Researcher: The target is a TFIIB-type domain-containing protein from Archaeoglobi.

Target sequence: MSLRILVCPVCNSTDVELDTGGVSGKYYCKNCGYIGSYVMEMTEGEYEEMHKMEEMKKEHDESK

Starting minibinder: HRRQMMIMLRNMRKLAEPIRELKHTVSSRLLRRILANFRRHADMFRFNGYYDIHDEAMEVIDDLKDLIKEVAKIEARRARSGHNQ

In silico complex, binder last:
């Protein structure tokens, strides 16, 4: 059982889709506009842990 | 293009930065997953001919390898400390 998700290598968004028709094999990130054939892959659990790290940094910046 | 590759390198550094301060919180399993993705980043830089960016990515990878060793030691100490009582 494989729980893999795709993650944008520029902005870490999961809002990534494969090119229309699938002919070119390129990925498109709807959050930042990255287009390319490379994306990061990880499990949902790994992404959650990474998200916690980002939340800690975000809370620090906002709590100023 | 080179600009896009520089942005990816910057994201690698941004993701790696908080790990040093979170060594007691993050798992070595997550760090090994991140390392695998970073190696793929480095391969992409080399494949596209950006050897200087590749070298910088390898520095981040080397630092991450050391962090994984540190995290594994922390995990082992916690298992032993919990056993001592």
């Amino acid at each position: 059982m494989s729980l893999r998700i795709l993650v944008c290598p520029v902005c870490n968004s999961t809002d990534v889709e494969l090119d229309t028709g699938g002919v070119s094999g390129k990925y498109y990130c709807k959050n930042c506009g990255y287009i390319g054939s490379y994306v990061m892959e990880m499990t949902e659990g790994e992404y959650e842990e990474m998200h916690k790290m980002e939340e800690m940094k975000k809370e620090h910046d906002e709590s100023k | 293009h080179r600009r896009q590759m520089m942005i990816m390198l910057r994201n690698m550094r941004k993701l790696a930065e908080p790990i040093r301060e979170l060594k007691h919180t993050v798992s070595s399993r997550l760090l090994r997953r991140i390392l695998a993705n970073f190696r793929r980043h480095a391969d992409m830089f080399r494949f596209n001919g950006y050897y200087d960016i590749h070298d910088e990515a390898m520095e981040v990878i080397d630092d991450l390898k050391d962090l994984i060793k540190e995290v594994a030691k922390i995990e082992a100490r916690r298992a032993r400390s919990g056993h001592n009582q």

Modeller: Every structure and outcome here comes from comparing computed models of the interface, with nothing measured.

Researcher: Is the binder weaker or stronger with Gln4Glu + Asn11Arg?

Modeller: Weaker, by prediction. In the binder's first helix, Gln4 rests against target Tyr34, while Asn11 touches target Val10 and hydrogen-bonds to target Asn12 and the Pro9 backbone. With both neutral amides replaced by charged groups, no reliable binding arrangement emerges, and the blame can't be divided. The start remains our reference, the best design so far.

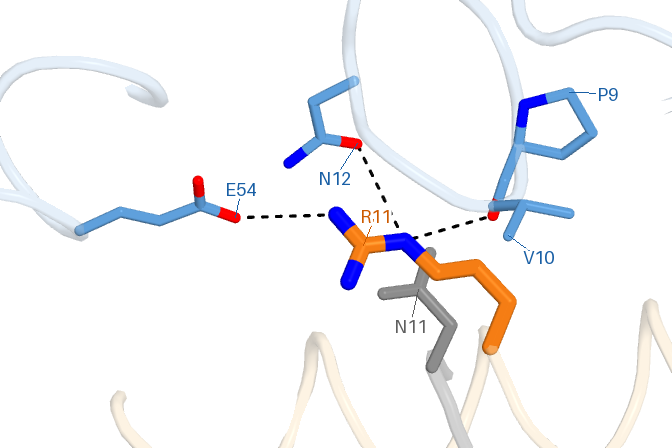
Asn11Arg beside target Pro9, Val10, Asn12 and Glu54, with the old side chain gray, the new one orange and target residues blue. Each close-up shows one of several predicted models, with close polar atoms joined by dashes; the description keeps to bonds found in a majority of the models.

Researcher: Say we put His41Met into the binder. Gain, loss, or no real change?

Modeller: A large predicted gain. In the second helix, histidine lies against target Pro9, Tyr38 and Met40, and methionine keeps the latter two. Binder Asn11 also settles against target Pro9, while binder Met8 leaves target Val10. A flexible, nonpolar side chain probably suits this hydrophobic patch better than a polar ring. This becomes the reference.

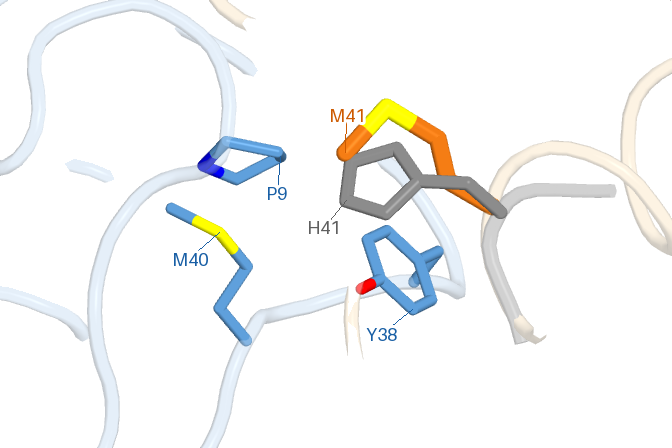
His41Met with target Pro9, Tyr38 and Met40.

Researcher: Is binding preserved with Ile19Phe + Thr25Glu?

Modeller: Preserved and improved, in the model. Binder position 19, in the first helix, still meets target Met53, now with an aromatic ring. In the following loop, Thr25 touches only target Met56, whereas the longer glutamate also reaches Met53. Binder Pro18 loses its contact with that methionine. Fuller coverage of the target's methionines may explain the gain, but neither mutation is isolated. Both carry forward.

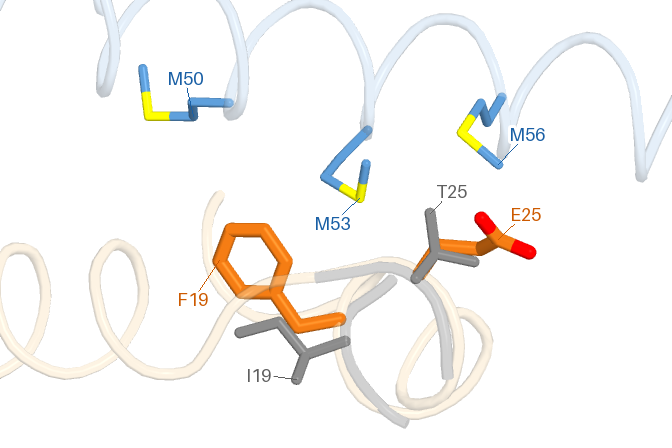
Ile19Phe + Thr25Glu with target Met50, Met53 and Met56.

Researcher: I'm worried Leu15Phe might wreck binding. Should I be?

Modeller: Binding is predicted to worsen, so leucine stays. From the first helix it touches target Met40 and Met50. Phenylalanine keeps Met50 but trades Met40 for the target's polar Asn12, plausibly a poorer partner for a hydrophobic ring.

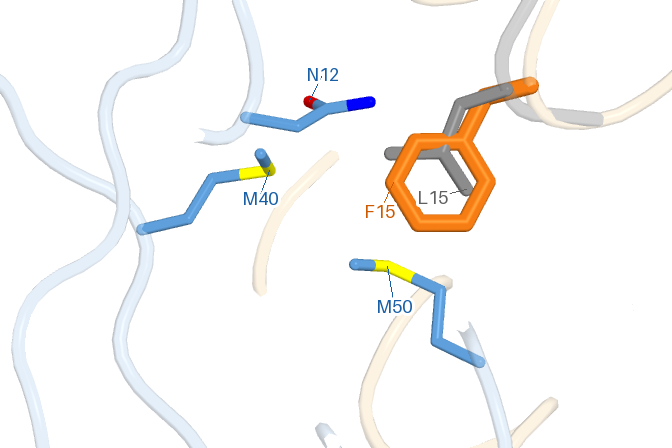
Leu15Phe with target Asn12, Met40 and Met50.

Researcher: Would you expect Glu25Ile to loosen the binder's hold?

Modeller: No, the modelled hold is about the same. Glutamate lies along target Met53 and Met56, while isoleucine only grazes those two and Glu49. Close contact from this loop position seems dispensable. The reference keeps glutamate.

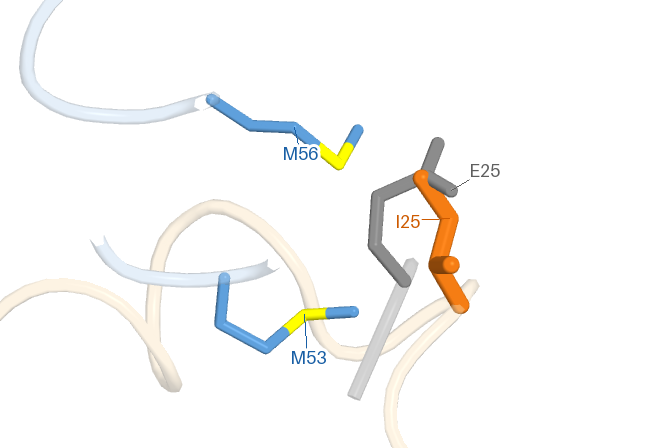
Glu25Ile with target Met53 and Met56.

Researcher: Weaker or stronger with Ile7Arg + Ser27Tyr?

Modeller: Predicted weaker, so neither is kept. Position 7, in the binder's first helix, still touches target Val10 but brings a charge to that nonpolar contact. In the binder's loop, Ser27 hydrogen-bonds to target Glu49 through both backbone and side chain. Tyrosine keeps the backbone bond, but its side chain merely leans on the glutamate. Either mutation could be responsible. New contacts from binder Ile34 to target Met50 and binder Asn37 to target Tyr38 evidently don't compensate.

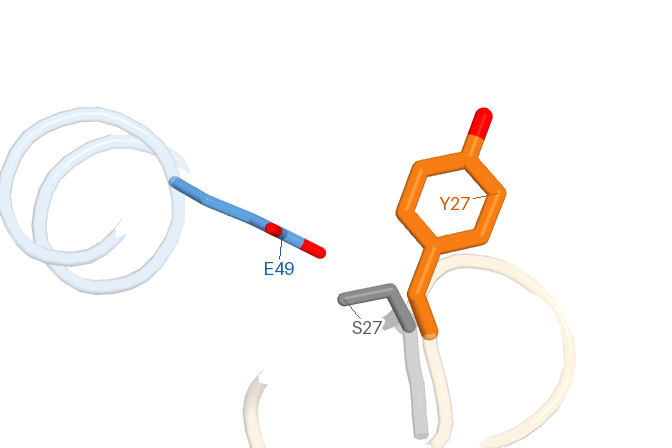
Ser27Tyr with target Glu49.

Researcher: Suppose we introduce Val26Thr + Met44Leu. Gain, loss, or no real change?

Modeller: A large computed loss. In the reference, loop residue Val26 touches target Met53, and second-helix Met44 touches target Tyr38. The variant docks differently: Thr26 has no consistent partner, and Leu44 lands on target Met53, Glu54 and Lys57. Either mutation might have undermined the original arrangement, and both are dropped.

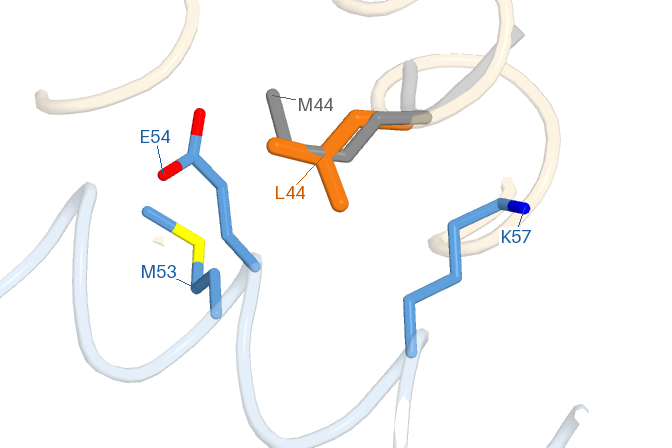
Met44Leu with target Met53, Glu54 and Lys57, the old binder superimposed on the new pose.

Researcher: Is binding preserved in the Leu30Asn variant?

Modeller: No, it's predicted to fall sharply. Leu30, in the binder's second helix, sits against target Glu46, Glu49 and Met50. With asparagine the binder shifts position, and the new residue only brushes target Tyr34 and Ile35. Leucine probably supplies a fitted hydrophobic anchor that an amide can't replace, and it stays.

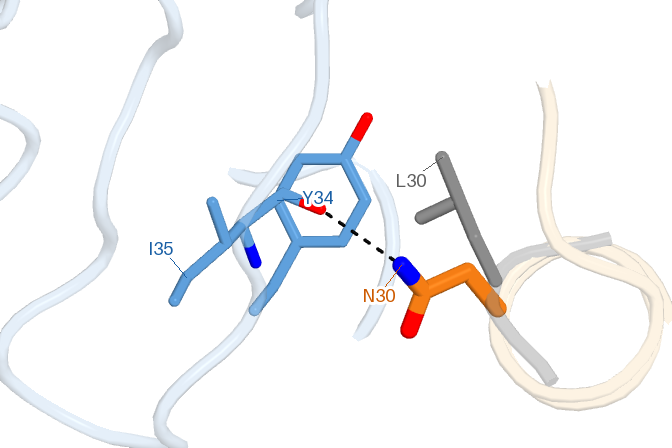
Leu30Asn with target Tyr34 and Ile35, the old binder superimposed on the new pose.

Researcher: Should I worry that Leu22Trp will spoil binding?

Modeller: No, it seems to leave predicted binding alone. Both side chains reach from the binder's loop to target Met53 and Met56, and tryptophan exchanges target Lys57 for His60. The extra bulk fits without evident benefit, so the reference stands.

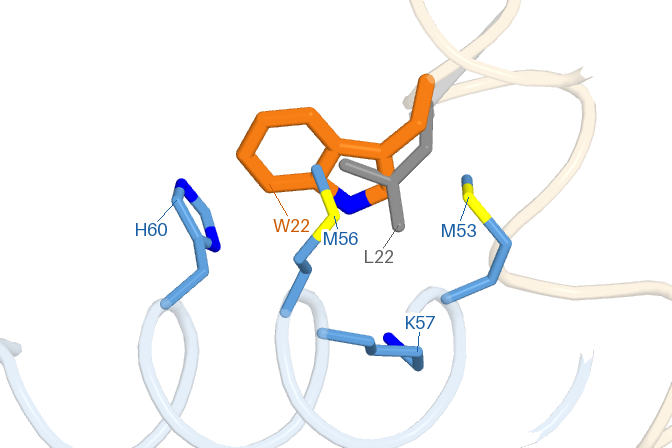
Leu22Trp with target Met53, Met56, Lys57 and His60.

Researcher: Would Glu21Gln loosen the hold?

Modeller: No, the computed hold is essentially unchanged. Glu21, in the binder's first helix, touches target Lys57 but sits near the target's negative Asp61. Glutamine removes that repulsion while nearly losing the lysine, so the effects may cancel. Glutamate stays.

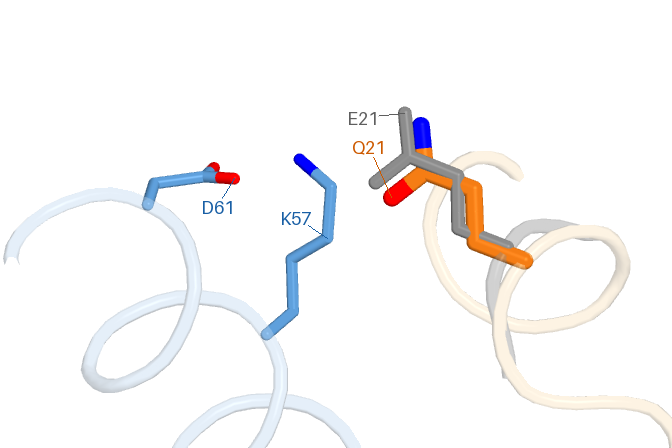
Glu21Gln with target Lys57 and Asp61.

Researcher: Is the binder weaker or stronger with Gln4Phe?

Modeller: Far weaker, by prediction. The reference's Gln4 rests on target Tyr34 and hydrogen-bonds to the backbone of target Ile35. A phenyl ring can't make that bond, but the variant has no dependable placement on the target, so the cause is uncertain. It is set aside.

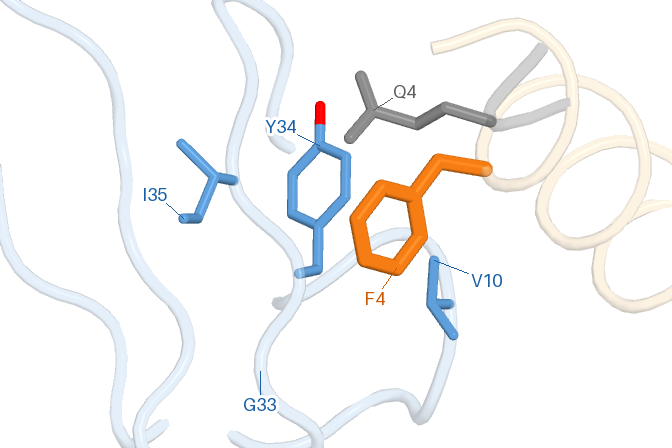
Gln4Phe with target Val10, Gly33, Tyr34 and Ile35.

Researcher: Say we make Asn11Val + Leu22Trp. Gain, loss, or no real change?

Modeller: A large predicted loss, and neither carries forward. Valine still touches target Val10 but gives up the hydrogen bonds to target Asn12 and the Pro9 backbone. Tryptophan makes the same contacts as in its own round, where it is harmless on this same reference. That points to Asn11Val, probably through those missing bonds.

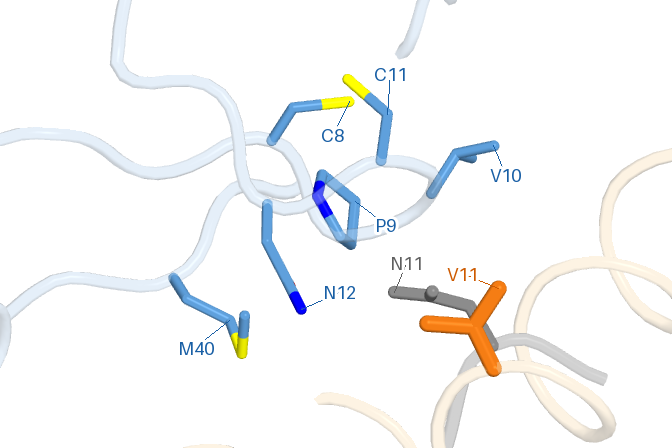
Asn11Val with target Pro9, Val10, Asn12 and neighboring residues.

Researcher: Is binding preserved with Pro18Ile?

Modeller: Preserved and improved, the model says. In the reference, proline touches only target Lys57, whereas isoleucine spans target Met53, Glu54 and Lys57. Binder Lys14 gains a salt bridge to target Glu54 and binder Asn37 a hydrogen bond to target Tyr38, although binder Leu15 leaves target Met40. The broader contact probably helps, as may restoring the backbone NH that proline denies the first helix. This is the new reference.

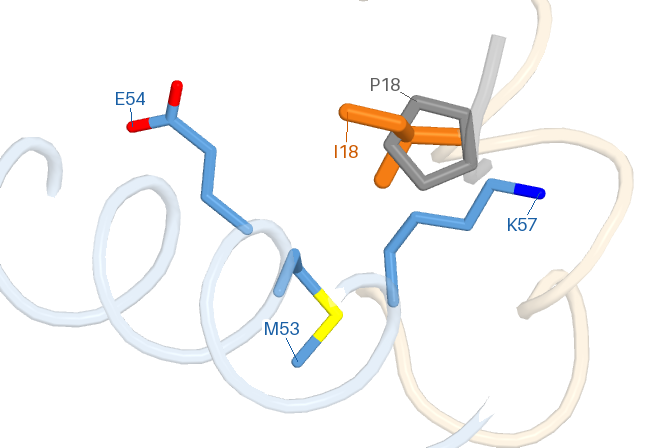
Pro18Ile with target Met53, Glu54 and Lys57.

Researcher: I'm worried Asn11Tyr might damage binding. Should I be?

Modeller: Yes, binding is expected to worsen. Tyrosine hydrogen-bonds to target Asn12 and Glu54 but loses the target's Pro9 backbone and Val10. Binder Met8 picks up that valine, yet binder Gln4 loses its bond to target Ile35, and binder Lys14 its salt bridge to target Glu54. The compact amide seems to fit this target loop better, and it stays.

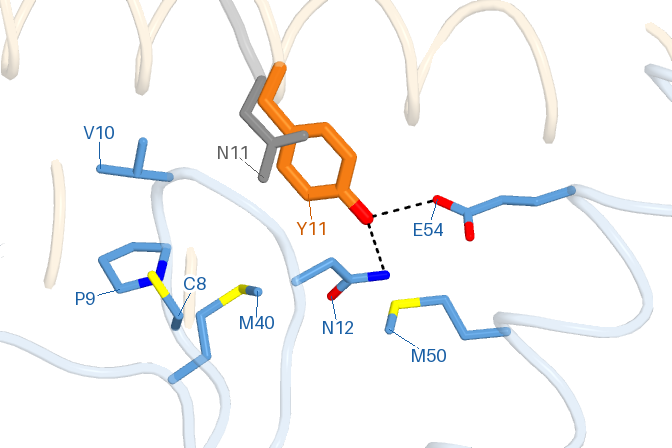
Asn11Tyr with target Pro9, Val10, Asn12 and Glu54.

Researcher: Would you expect Leu22Gly to loosen the hold?

Modeller: No, the predicted hold hardly moves. Leucine covers target Met53 and Met56, while glycine just skims Met53. Together with the tryptophan result, this suggests that side-chain size matters little at this loop position. The reference keeps leucine.

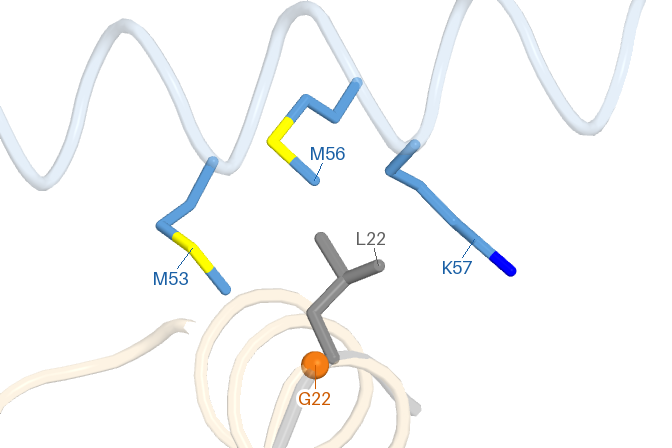
Leu22Gly with target Met53, Met56 and Lys57.

Researcher: Weaker or stronger with Asn84His?

Modeller: Neither, by prediction. The position lies in the binder's third helix, and neither side chain makes lasting contact with the target. The reference stands.

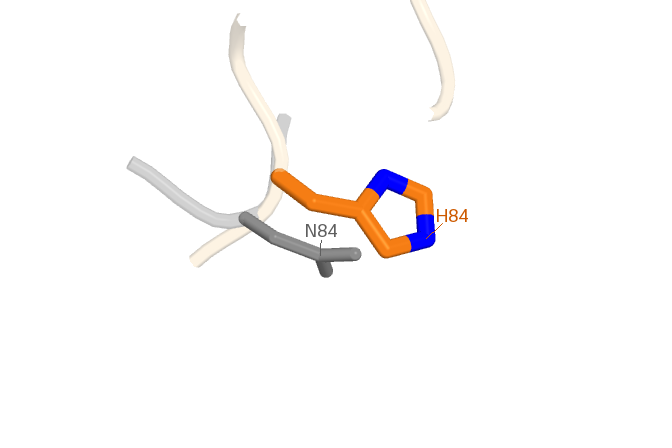
Asn84His, with no target residue near enough to draw.

Researcher: Suppose we introduce Leu30Tyr. Gain, loss, or no real change?

Modeller: A large modelled loss. Leucine's seat against target Glu46, Glu49 and Met50 gives way to a complex with no trustworthy arrangement. Since both a small amide and a large phenol fare badly, the site probably needs leucine's shape as well as its nonpolar character. Leucine stays.

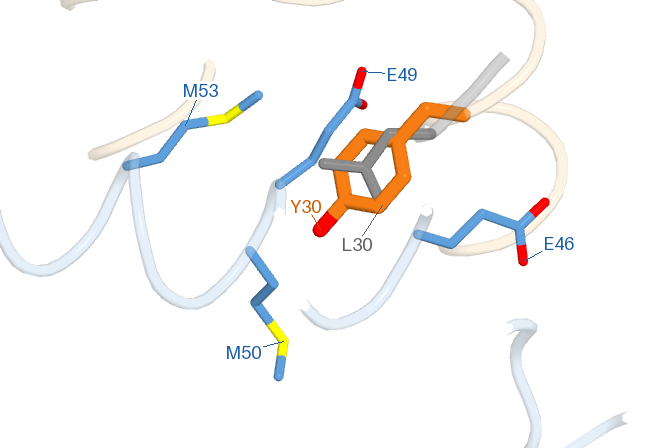
Leu30Tyr with target Glu46, Glu49, Met50 and Met53.

Researcher: Is binding preserved in the Gln4Trp variant?

Modeller: Yes, essentially preserved in the prediction. Tryptophan loses the bond to the backbone of target Ile35, but keeps target Tyr34 and adds Val10 and Gly33, which may compensate. The contacts don't explain why phenylalanine fares so much worse, though that round uses an earlier reference. Glutamine stays.

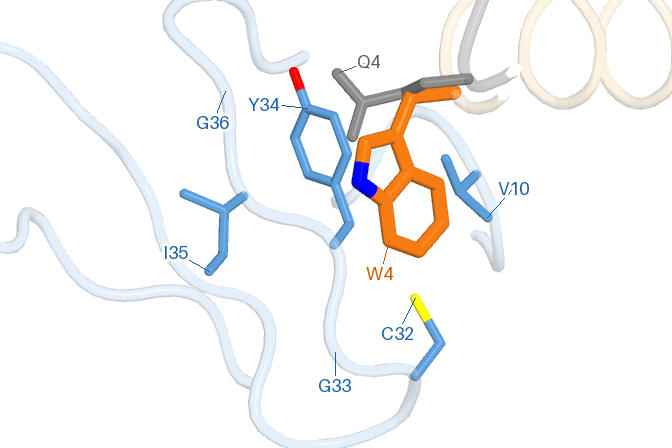
Gln4Trp with target Val10, Gly33, Tyr34 and Ile35.

Researcher: Should I worry about Asn11Tyr + Met41Val?

Modeller: Yes, binding is predicted to worsen greatly. Tyrosine repeats the contact changes it causes alone, including losing the bond to target Pro9. Valine keeps target Tyr38 but no longer reaches target Met40. The drop exceeds that of Asn11Tyr alone, suggesting an added cost from the shorter, branched side chain. Neither is kept.

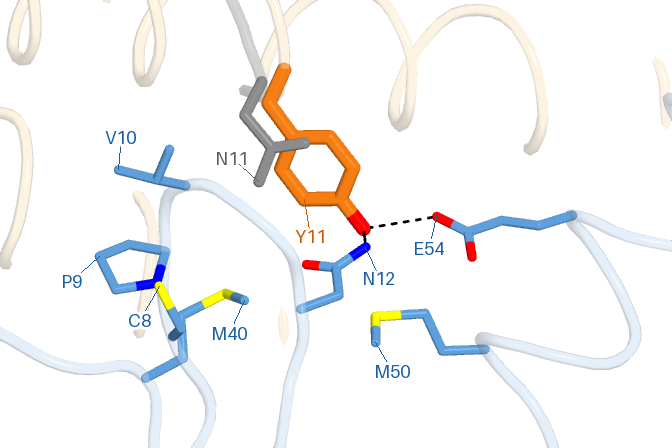
Asn11Tyr in the double mutant, with target Pro9, Asn12, Met40 and Glu54.

Researcher: Which design comes out best overall?

Modeller: The one carrying Pro18Ile + Ile19Phe + Thr25Glu + His41Met. It has a confidently modelled interface and is predicted to bind far better than the start.

Its sequence: HRRQMMIMLRNMRKLAEIFRELKHEVSSRLLRRILANFRRMADMFRFNGYYDIHDEAMEVIDDLKDLIKEVAKIEARRARSGHNQ

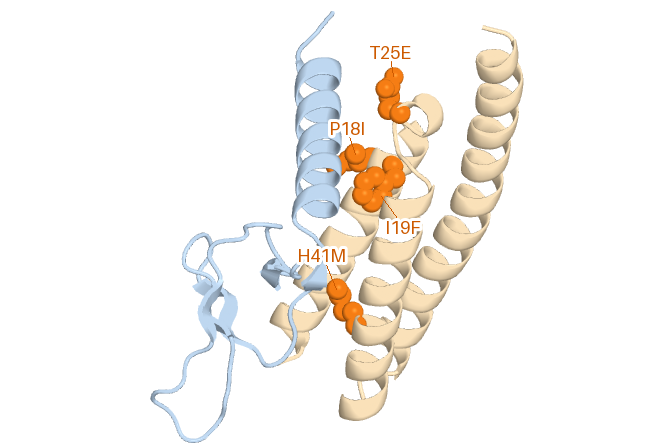
The whole final complex, with the target pale blue, the binder pale orange and the side chains that differ from the start as orange spheres.

Researcher: What does this target want from a binder?

Modeller: The predictions favor well-fitted nonpolar side chains on two patches. For target Tyr38 and Met40, they prefer methionine at binder position 41. Along the target helix bearing Met50 and Met53, they prefer binder Leu30, Leu15 and Ile18. Binder Phe19 may help too, though its gain comes paired with Glu25.

They also favor precise polar contacts, above all from binder Asn11 to target Asn12 and the Pro9 backbone. Binder position 4 accepts glutamine or tryptophan against target Tyr34. Keeping binder Ile7, Val26, Ser27 and Met44 looks prudent, on the evidence of paired mutations only. Binder positions 21, 22, 25 and 84 tolerate the substitutions tried singly.

On the binder, the predictions argue against replacing Asn11, putting phenylalanine at 4 or 15, putting asparagine or tyrosine at 30 and, probably, shortening Met41 to valine.